The target is a DUF3297 family protein from Burkholderiales, and the sequence shown may be just one domain of it. The site spans strands, loops and a short stretch of helix, mixing nonpolar side chains with acidic and basic ones.

Target sequence: MSDTTRPPLPDHLSVDPRSPHFHREVCEHAIGIRFNGKERQDVEEYCVSEGWIKVPAGRTLDRKGRPLLIKLKGAVEAYYA

The binder is a 117-residue nanobody, which starts as: QVQLQESGGGLVQAGGSLRLSCAASGSDIILYKMGWYRQAPGKQRELVAVIGALLTEYADSVKGRFTISRDNAKNTVYLQMDSLRPEDTAVYYCNARPYSDSSYNYWGQGTQVTVSS

In silico complex, binder last:
Amino acid sequence: MSDTTRPPLPDHLSVDPRSPHFHREVCEHAIGIRFNGKERQDVEEYCVSEGWIKVPAGRTLDRKGRPLLIKLKGAVEAYYA
Amino acid sequence: QVQLQESGGGLVQAGGSLRLSCAASGSDIILYKMGWYRQAPGKQRELVAVIGALLTEYADSVKGRFTISRDNAKNTVYLQMDSLRPEDTAVYYCNARPYSDSSYNYWGQGTQVTVSS
């Protein structure tokens, strides 16, 4: 019996595999984010309990070639899509 | 280094459907922002769709007709193209951009899609 069970969504998740908040088994699924009641499709990191998301700031890259992320504070809901 | 191989292109009549596949090897697709781009003769390469764990985005010209998806067990990304139009005729390229360093882009060789009227 090979029934795929989705793990509980963590409070804090990053899509960056270098982050301690990266979770491979979670990132294997499609995840929706609502921020202040509106869908977001540009999220790279979230924390529900602290109430923020991190999104790219346009096309700006940091000194290591990563997108420059900005933190937006607000109500966060994460769910499997 | 991820390597990408597209397949599924071909000739189709307007209103028809095609499904493109992008088989990835050398790295897991979950580590990347995966996407499809296209380039018609004499035009710039343009975004068609991108997918990641928290991301699904489409060019306005394909919304409602194209669906990007991925199968992580097969390390493969798909583009389901429905209601095809002659203006969808292009070479379609698979793209991978690592989340760890989004200044890098990895491209497949491309697959031709031709939509006849």

Residues are numbered sequentially along each chain, without an antibody numbering scheme, and all replacements are in the binder. Every structure and every effect on binding described here is computed by a model, with none measured.

In the starting design, which is the initial running best, CDR1 forms salt bridges from Asp28 to target Arg24 and from Lys33 to target Glu44. In CDR2, Ala53 makes a backbone hydrogen bond with target Ile31, beside the nonpolar contacts of Leu54. CDR3 lies along the target's loops, and framework residues Arg70 and Asn72 hydrogen-bond to the backbone of its helix.

The first design has serine in place of Thr56 and tryptophan in place of Ser103, and predicted binding is reduced. Position 56 only grazes target Gln41 either way. The tryptophan reaches target Leu61 but loses serine's backbone hydrogen bond with target Gly65, a trade that may be unfavorable here.

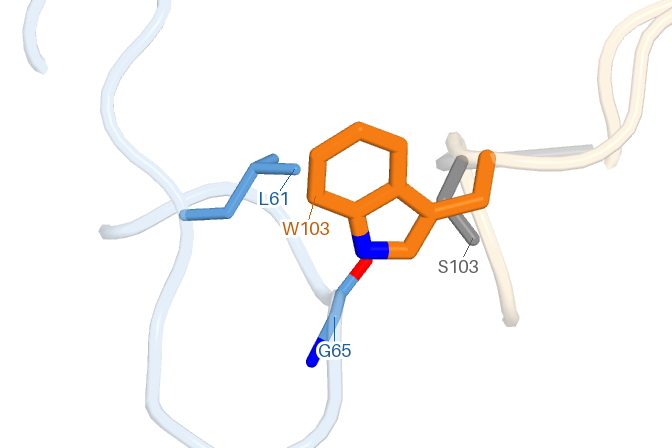
Tryptophan in place of Ser103 near target Leu61 and Gly65, with the old side chain gray, the new one orange and target residues blue. The close-ups each come from a single predicted structure, whose polar contacts are dashed; the text counts only contacts that most of the models share.

With glutamine in place of Asp28, phenylalanine in place of Ile30, arginine in place of Lys33 and isoleucine in place of Leu55, the predicted effect is strongly negative. Phe30 and Arg33 keep their predecessors' partners, and Ile55 moves against target Gln41. Neutral Gln28 gives up the salt bridge to target Arg24, a plausible cost, although the four replacements cannot be separated.

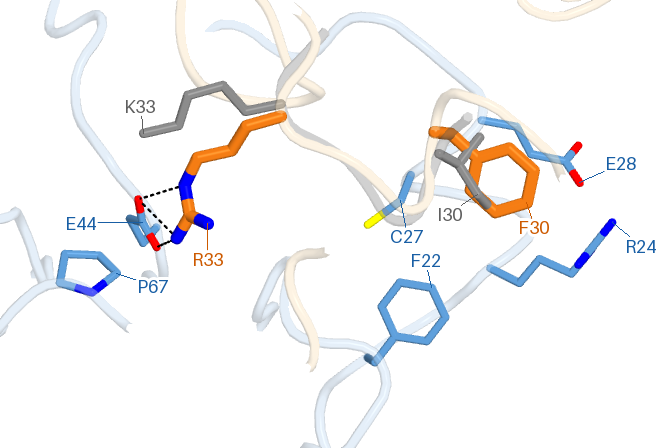
Phenylalanine in place of Ile30 and arginine in place of Lys33, with target Arg24, Glu28 and Glu44.

Proline in place of Tyr99, on its own, reduces predicted binding. Both residues rest against target Val15, so the contacts do not explain the drop. Proline may constrain CDR3 unfavorably.

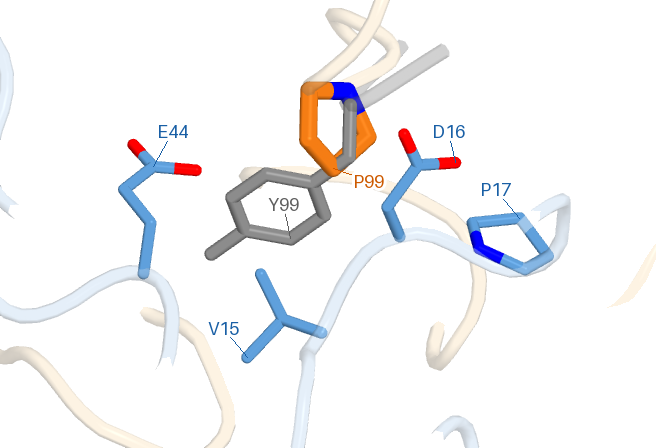
Proline in place of Tyr99, with target Val15, Asp16, Pro17 and Glu44.

Next come threonine in place of Ala53, lysine in place of Leu54, alanine in place of Thr56 and lysine in place of Asp101. Predicted binding is greatly reduced, and the model cannot place the binder reliably. Leu54 sits against target Val15, Ile31, Val43 and Glu44, and burying a charge in these mostly nonpolar surroundings could be costly. Branched threonine might also crowd the backbone pairing at position 53.

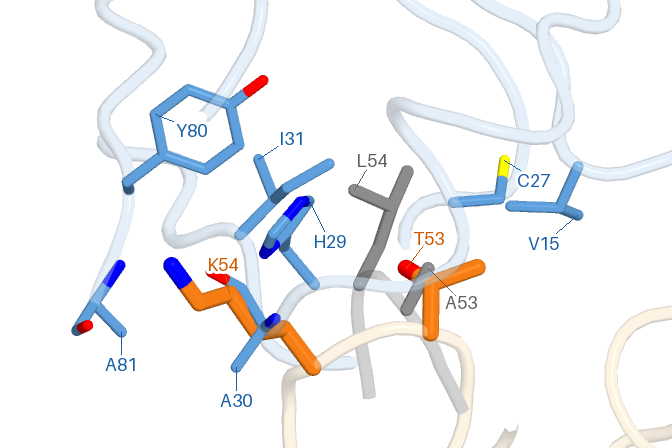
Lysine in place of Leu54 and threonine in place of Ala53, laid onto the earlier pose near target Val15, Cys27 and Ile31.

Glutamine in place of Leu31 together with leucine in place of Tyr99 also has a large negative predicted effect, leaving the binding position uncertain. The original residues cover target Pro17 and Val15, respectively. A polar amide may suit the proline ring poorly, but neither replacement is tested alone.

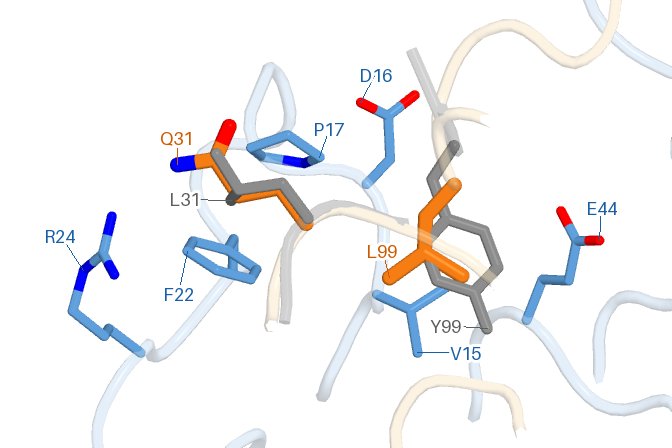
Leucine in place of Tyr99 and glutamine in place of Leu31, laid onto the earlier pose near target Val15 and Pro17.

Another design carries valine in place of Ile30, phenylalanine in place of Leu31, isoleucine in place of Thr56 and leucine in place of Tyr104. Predicted binding is essentially unchanged. Val30 trades target Arg24 for Phe22 and Cys27, and Phe31 adds target Phe22, while positions 56 and 104 contribute little or no contact. Touching more residues does not guarantee a gain.

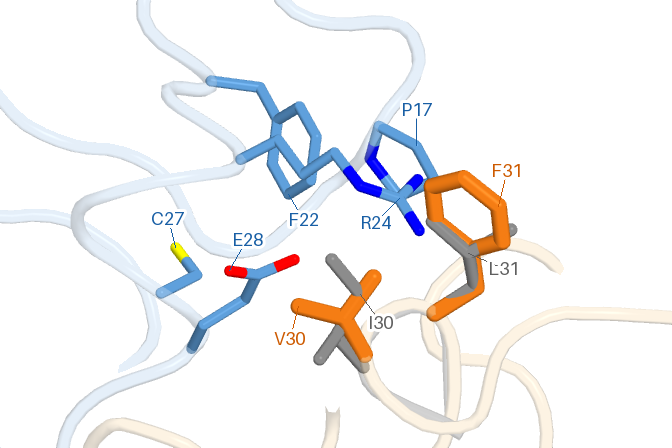
Valine in place of Ile30 and phenylalanine in place of Leu31, with target Pro17, Phe22, Cys27 and Glu28.

Isoleucine in place of Leu54, serine in place of Leu55, valine in place of Tyr99 and arginine in place of Ser103 have a neutral predicted effect. Ile54 exchanges target Glu44 for Ile33, Ser55 stays peripheral, and Val99 extends its contact to target Asp16 and Pro17. Arg103 reaches target Leu61 but loses the backbone bond to Gly65, so gains and losses may cancel.

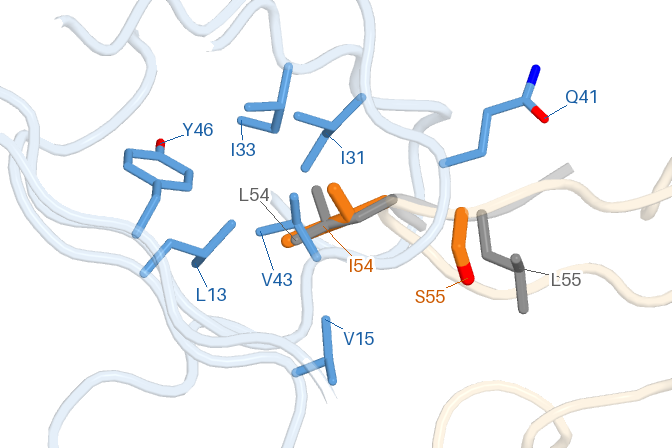
Isoleucine in place of Leu54 and serine in place of Leu55, with target Ile31, Ile33, Gln41 and Val43.

For valine in place of Ile30 with lysine in place of Glu57, the predicted effect is positive. The smaller valine keeps target Arg24 and Glu28 and adds Cys27, while framework Asn72 settles against target Glu28. Position 57 has no lasting contact, though its charge reversal could help at a distance near the target's acidic residues. Both replacements pass into the new running best.

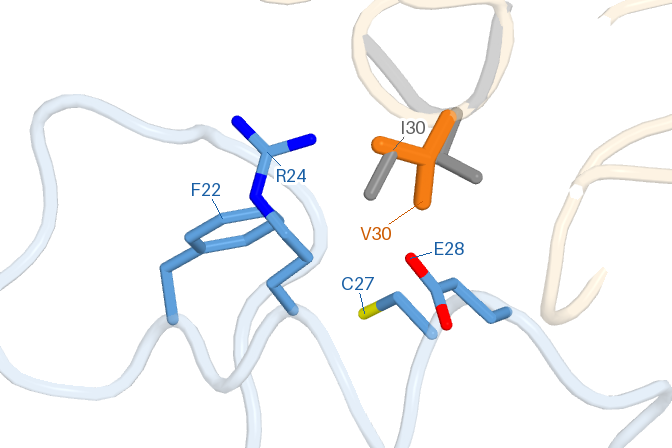
Valine in place of Ile30, with target Phe22, Arg24, Cys27 and Glu28.

Methionine in place of Leu54 greatly improves predicted binding. It leaves target Val15, keeps Ile31, Val43 and Glu44, and gains Leu13, Ile33 and Tyr46. Its long, flexible, unbranched side chain probably reaches further into this hydrophobic pocket than leucine can. Here the credit belongs to a single replacement, and Met54 joins the running best.

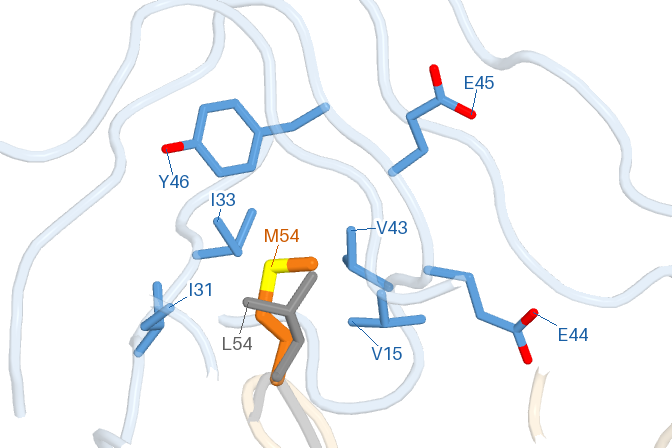
Methionine in place of Leu54, with target Ile31, Ile33, Val43 and Tyr46.

When the design has phenylalanine in place of Met54 and proline in place of Ser100, predicted binding is sharply reduced. Phe54 touches all of methionine's partners plus target Val15, but a rigid ring may fit less comfortably. Pro100 loses a backbone hydrogen bond to target Arg18, and framework Arg70 loses one to target His29. Either replacement could be responsible.

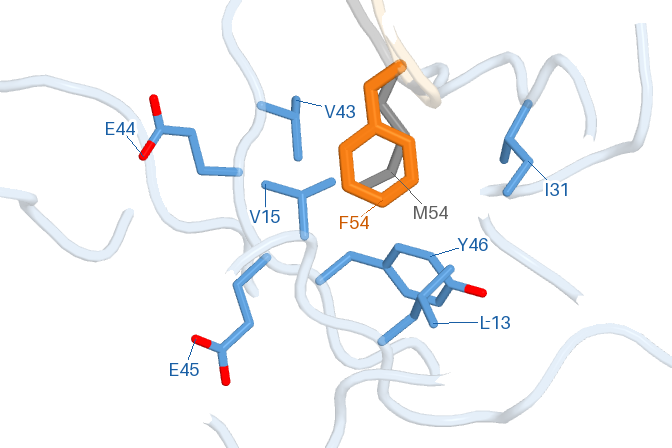
Phenylalanine in place of Met54, with target Leu13, Val15, Ile31, Val43 and Tyr46.

Methionine in place of Asp28, proline in place of Tyr99, histidine in place of Ser100 and glutamate in place of Ser102 have a strongly negative predicted effect. The salt bridge to target Arg24 disappears, Pro99 shifts from target Val15 and Glu44 to Pro17, and CDR1 contacts rearrange. His100 keeps the bond to target Arg18, and Glu102 meets target Pro67. The lost charge pair and the proline are both suspects, given the earlier designs.

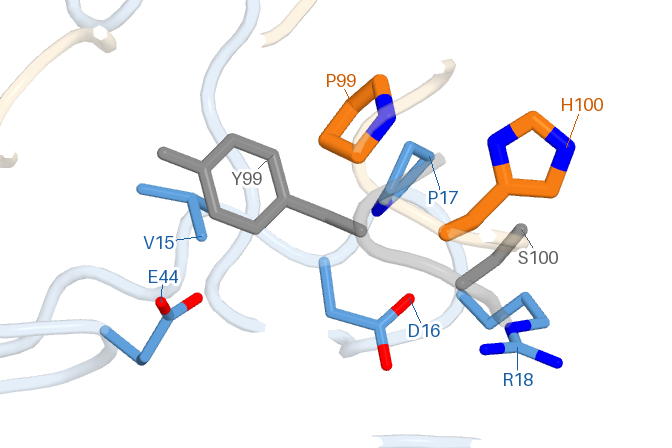
Histidine in place of Ser100 and proline in place of Tyr99, with target Val15, Pro17 and Arg18.

Predicted binding is reduced with threonine in place of Val30 and tyrosine in place of Thr56. Tyr56 retains the backbone bond to target Gln41 that this position now makes. Threonine resembles valine in shape but is more polar, and it loses target Arg24. Binder Asp28 also ends up near target Glu28, where like charges may repel.

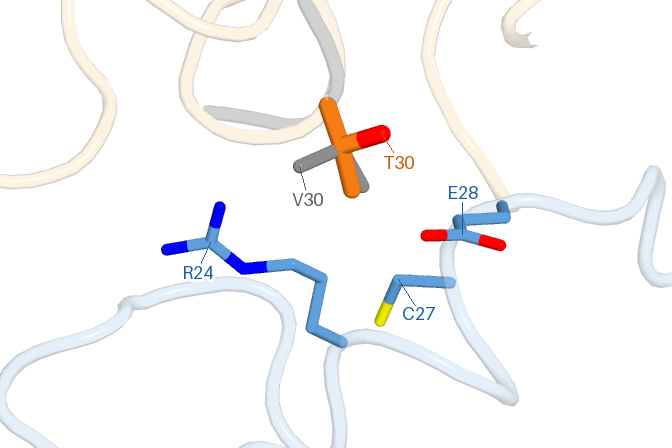
Threonine in place of Val30, with target Arg24, Cys27 and Glu28.

Tyrosine in place of Leu55 and tryptophan in place of Tyr99 leave predicted binding about level. Tyr55 gains contact with target Asp42 and Pro56, while Trp99 keeps target Val15 and Glu44. The salt bridge from binder Lys33 to target Glu44 is lost, perhaps offsetting the added contact.

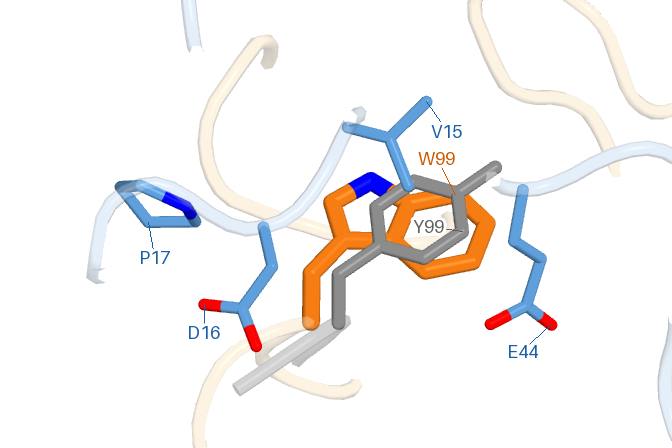
Tryptophan in place of Tyr99, with target Val15, Asp16, Pro17 and Glu44.

The predicted effect of lysine in place of Leu31 and threonine in place of Asp101 is negative. Position 101 stays marginal. Lys31 loses leucine's contact with target Phe22 and brings a positive charge near target Arg24, which probably suits this patch poorly. Binder Thr56 also loses its backbone bond to target Gln41.

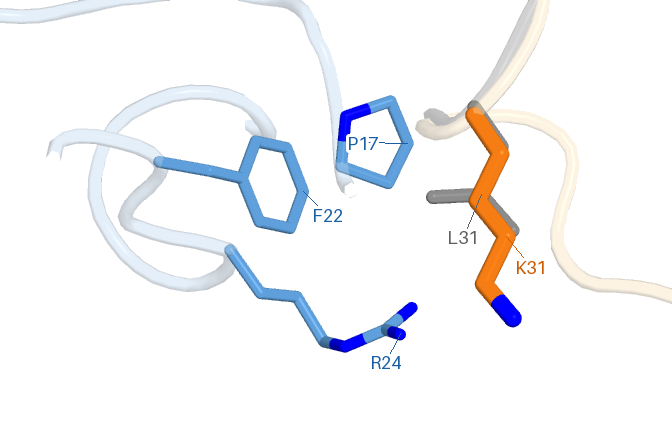
Lysine in place of Leu31, with target Pro17, Phe22 and Arg24.

Arginine in place of Leu55 reduces predicted binding. Whereas leucine only skims the target, arginine leans on target Gln41 and forms a salt bridge with Glu44. Binder Lys33 and Tyr99 both lose hold of that glutamate, so the new bridge seems to displace existing interactions.

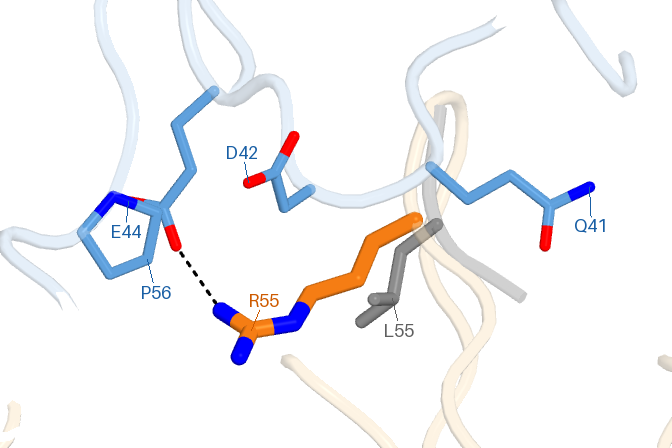
Arginine in place of Leu55, with target Gln41, Asp42, Glu44 and Pro56.

A design with glutamine in place of Tyr99, arginine in place of Ser102, arginine in place of Ser103 and valine in place of Tyr104 improves predicted binding. Arg102 takes over target Glu44 from binder Lys33, and unlike the loosely engaged serine it also lies against target Leu61 and Pro67 and makes a backbone bond with Gly65. Arg103 hydrogen-bonds to the backbone of target Arg63, Gln99 touches target Val15 and Pro17, and Val104 has no stable contact. Firmer anchoring of CDR3 probably explains the gain, and all four enter the running best.

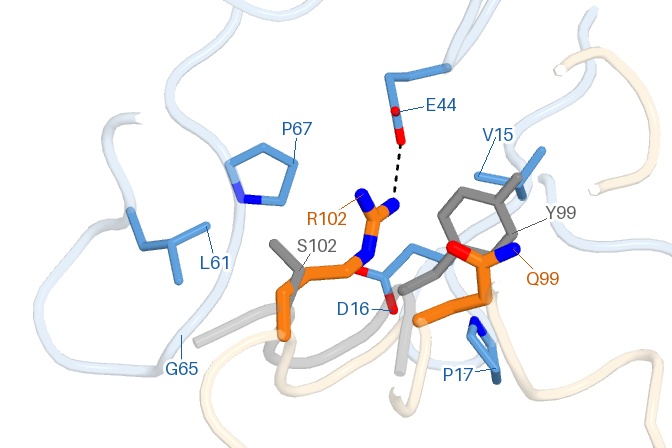
Arginine in place of Ser102 and glutamine in place of Tyr99, with target Val15, Pro17, Glu44, Leu61, Gly65 and Pro67.

On this background, arginine in place of Leu55 leaves predicted binding unchanged. Like leucine, it only brushes target Gln41 and Asp42, although binder Met54 loses a backbone bond with target Val43. With Arg102 occupying target Glu44, Arg55 apparently no longer competes for it. A replacement's effect can depend on the rest of the binder.

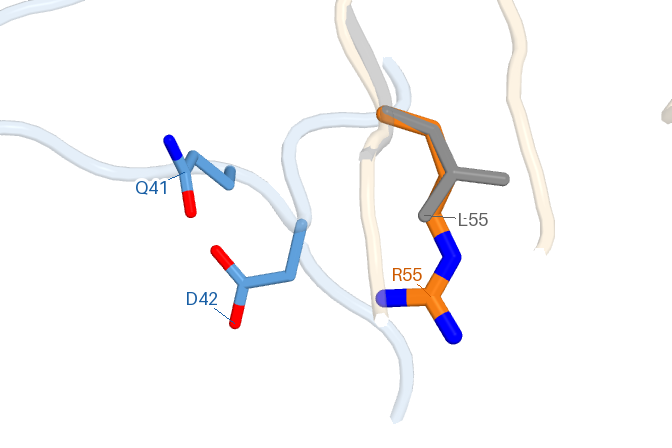
Arginine in place of Leu55, with target Gln41 and Asp42.

Lysine in place of Met54 and isoleucine in place of Arg102 greatly reduce predicted binding, and no dependable complex emerges. Lysine would put a charge into the hydrophobic pocket, and isoleucine cannot form a salt bridge with target Glu44. Both are plausible causes.

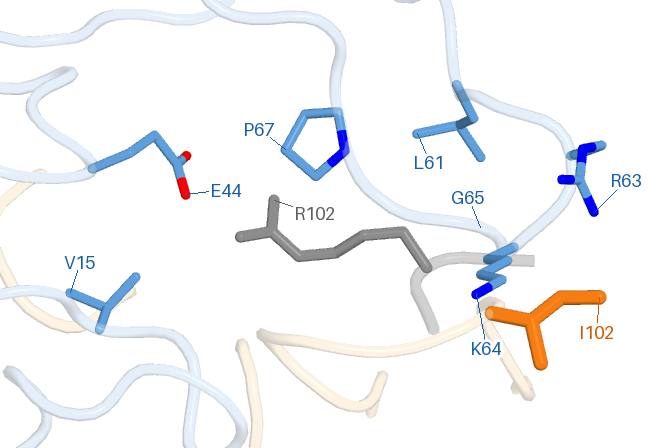
Isoleucine in place of Arg102, laid onto the earlier pose near target Glu44, Leu61, Gly65 and Pro67.

The best design overall carries Val30, Met54, Lys57, Gln99, Arg102, Arg103 and Val104. Its predicted binding is much improved over the start, and its interface is modelled with confidence.

Its sequence is: QVQLQESGGGLVQAGGSLRLSCAASGSDIVLYKMGWYRQAPGKQRELVAVIGAMLTKYADSVKGRFTISRDNAKNTVYLQMDSLRPEDTAVYYCNARPQSDRRVNYWGQGTQVTVSS

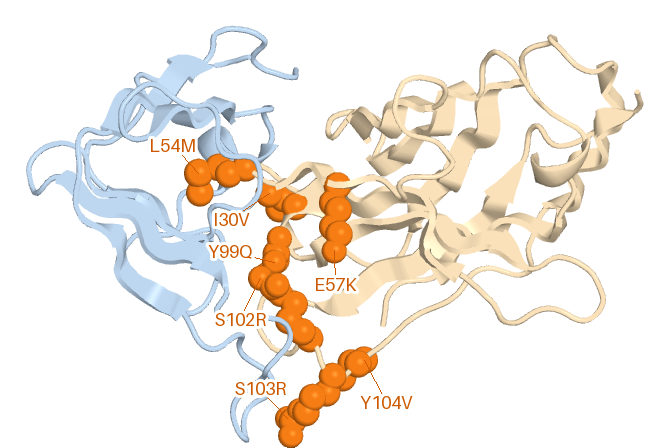
The whole final complex, with the target pale blue, the binder pale orange and the side chains that differ from the start as orange spheres.

Against this target, the predictions most clearly favor a long, flexible, nonpolar side chain at binder position 54, with methionine filling the pocket of target Leu13, Ile31, Ile33, Val43 and Tyr46. Beside it, Ala53 and Thr56 pair with the target's backbone. In CDR1, they favor an acid at 28 for target Arg24, a small nonpolar residue at 30 against the helix, and a nonpolar one at 31 over target Pro17 and Phe22. In CDR3, they favor arginines at 102 and 103, introduced as part of a group, to engage target Glu44 and the loop around Gly65.

The predictions argue against proline at binder position 99 and against a residue at 55 that competes for target Glu44. With less certainty, since these replacements come in combination, they also disfavor lysine or phenylalanine at 54, polar residues at 30 or 31, and removing the charge at 28.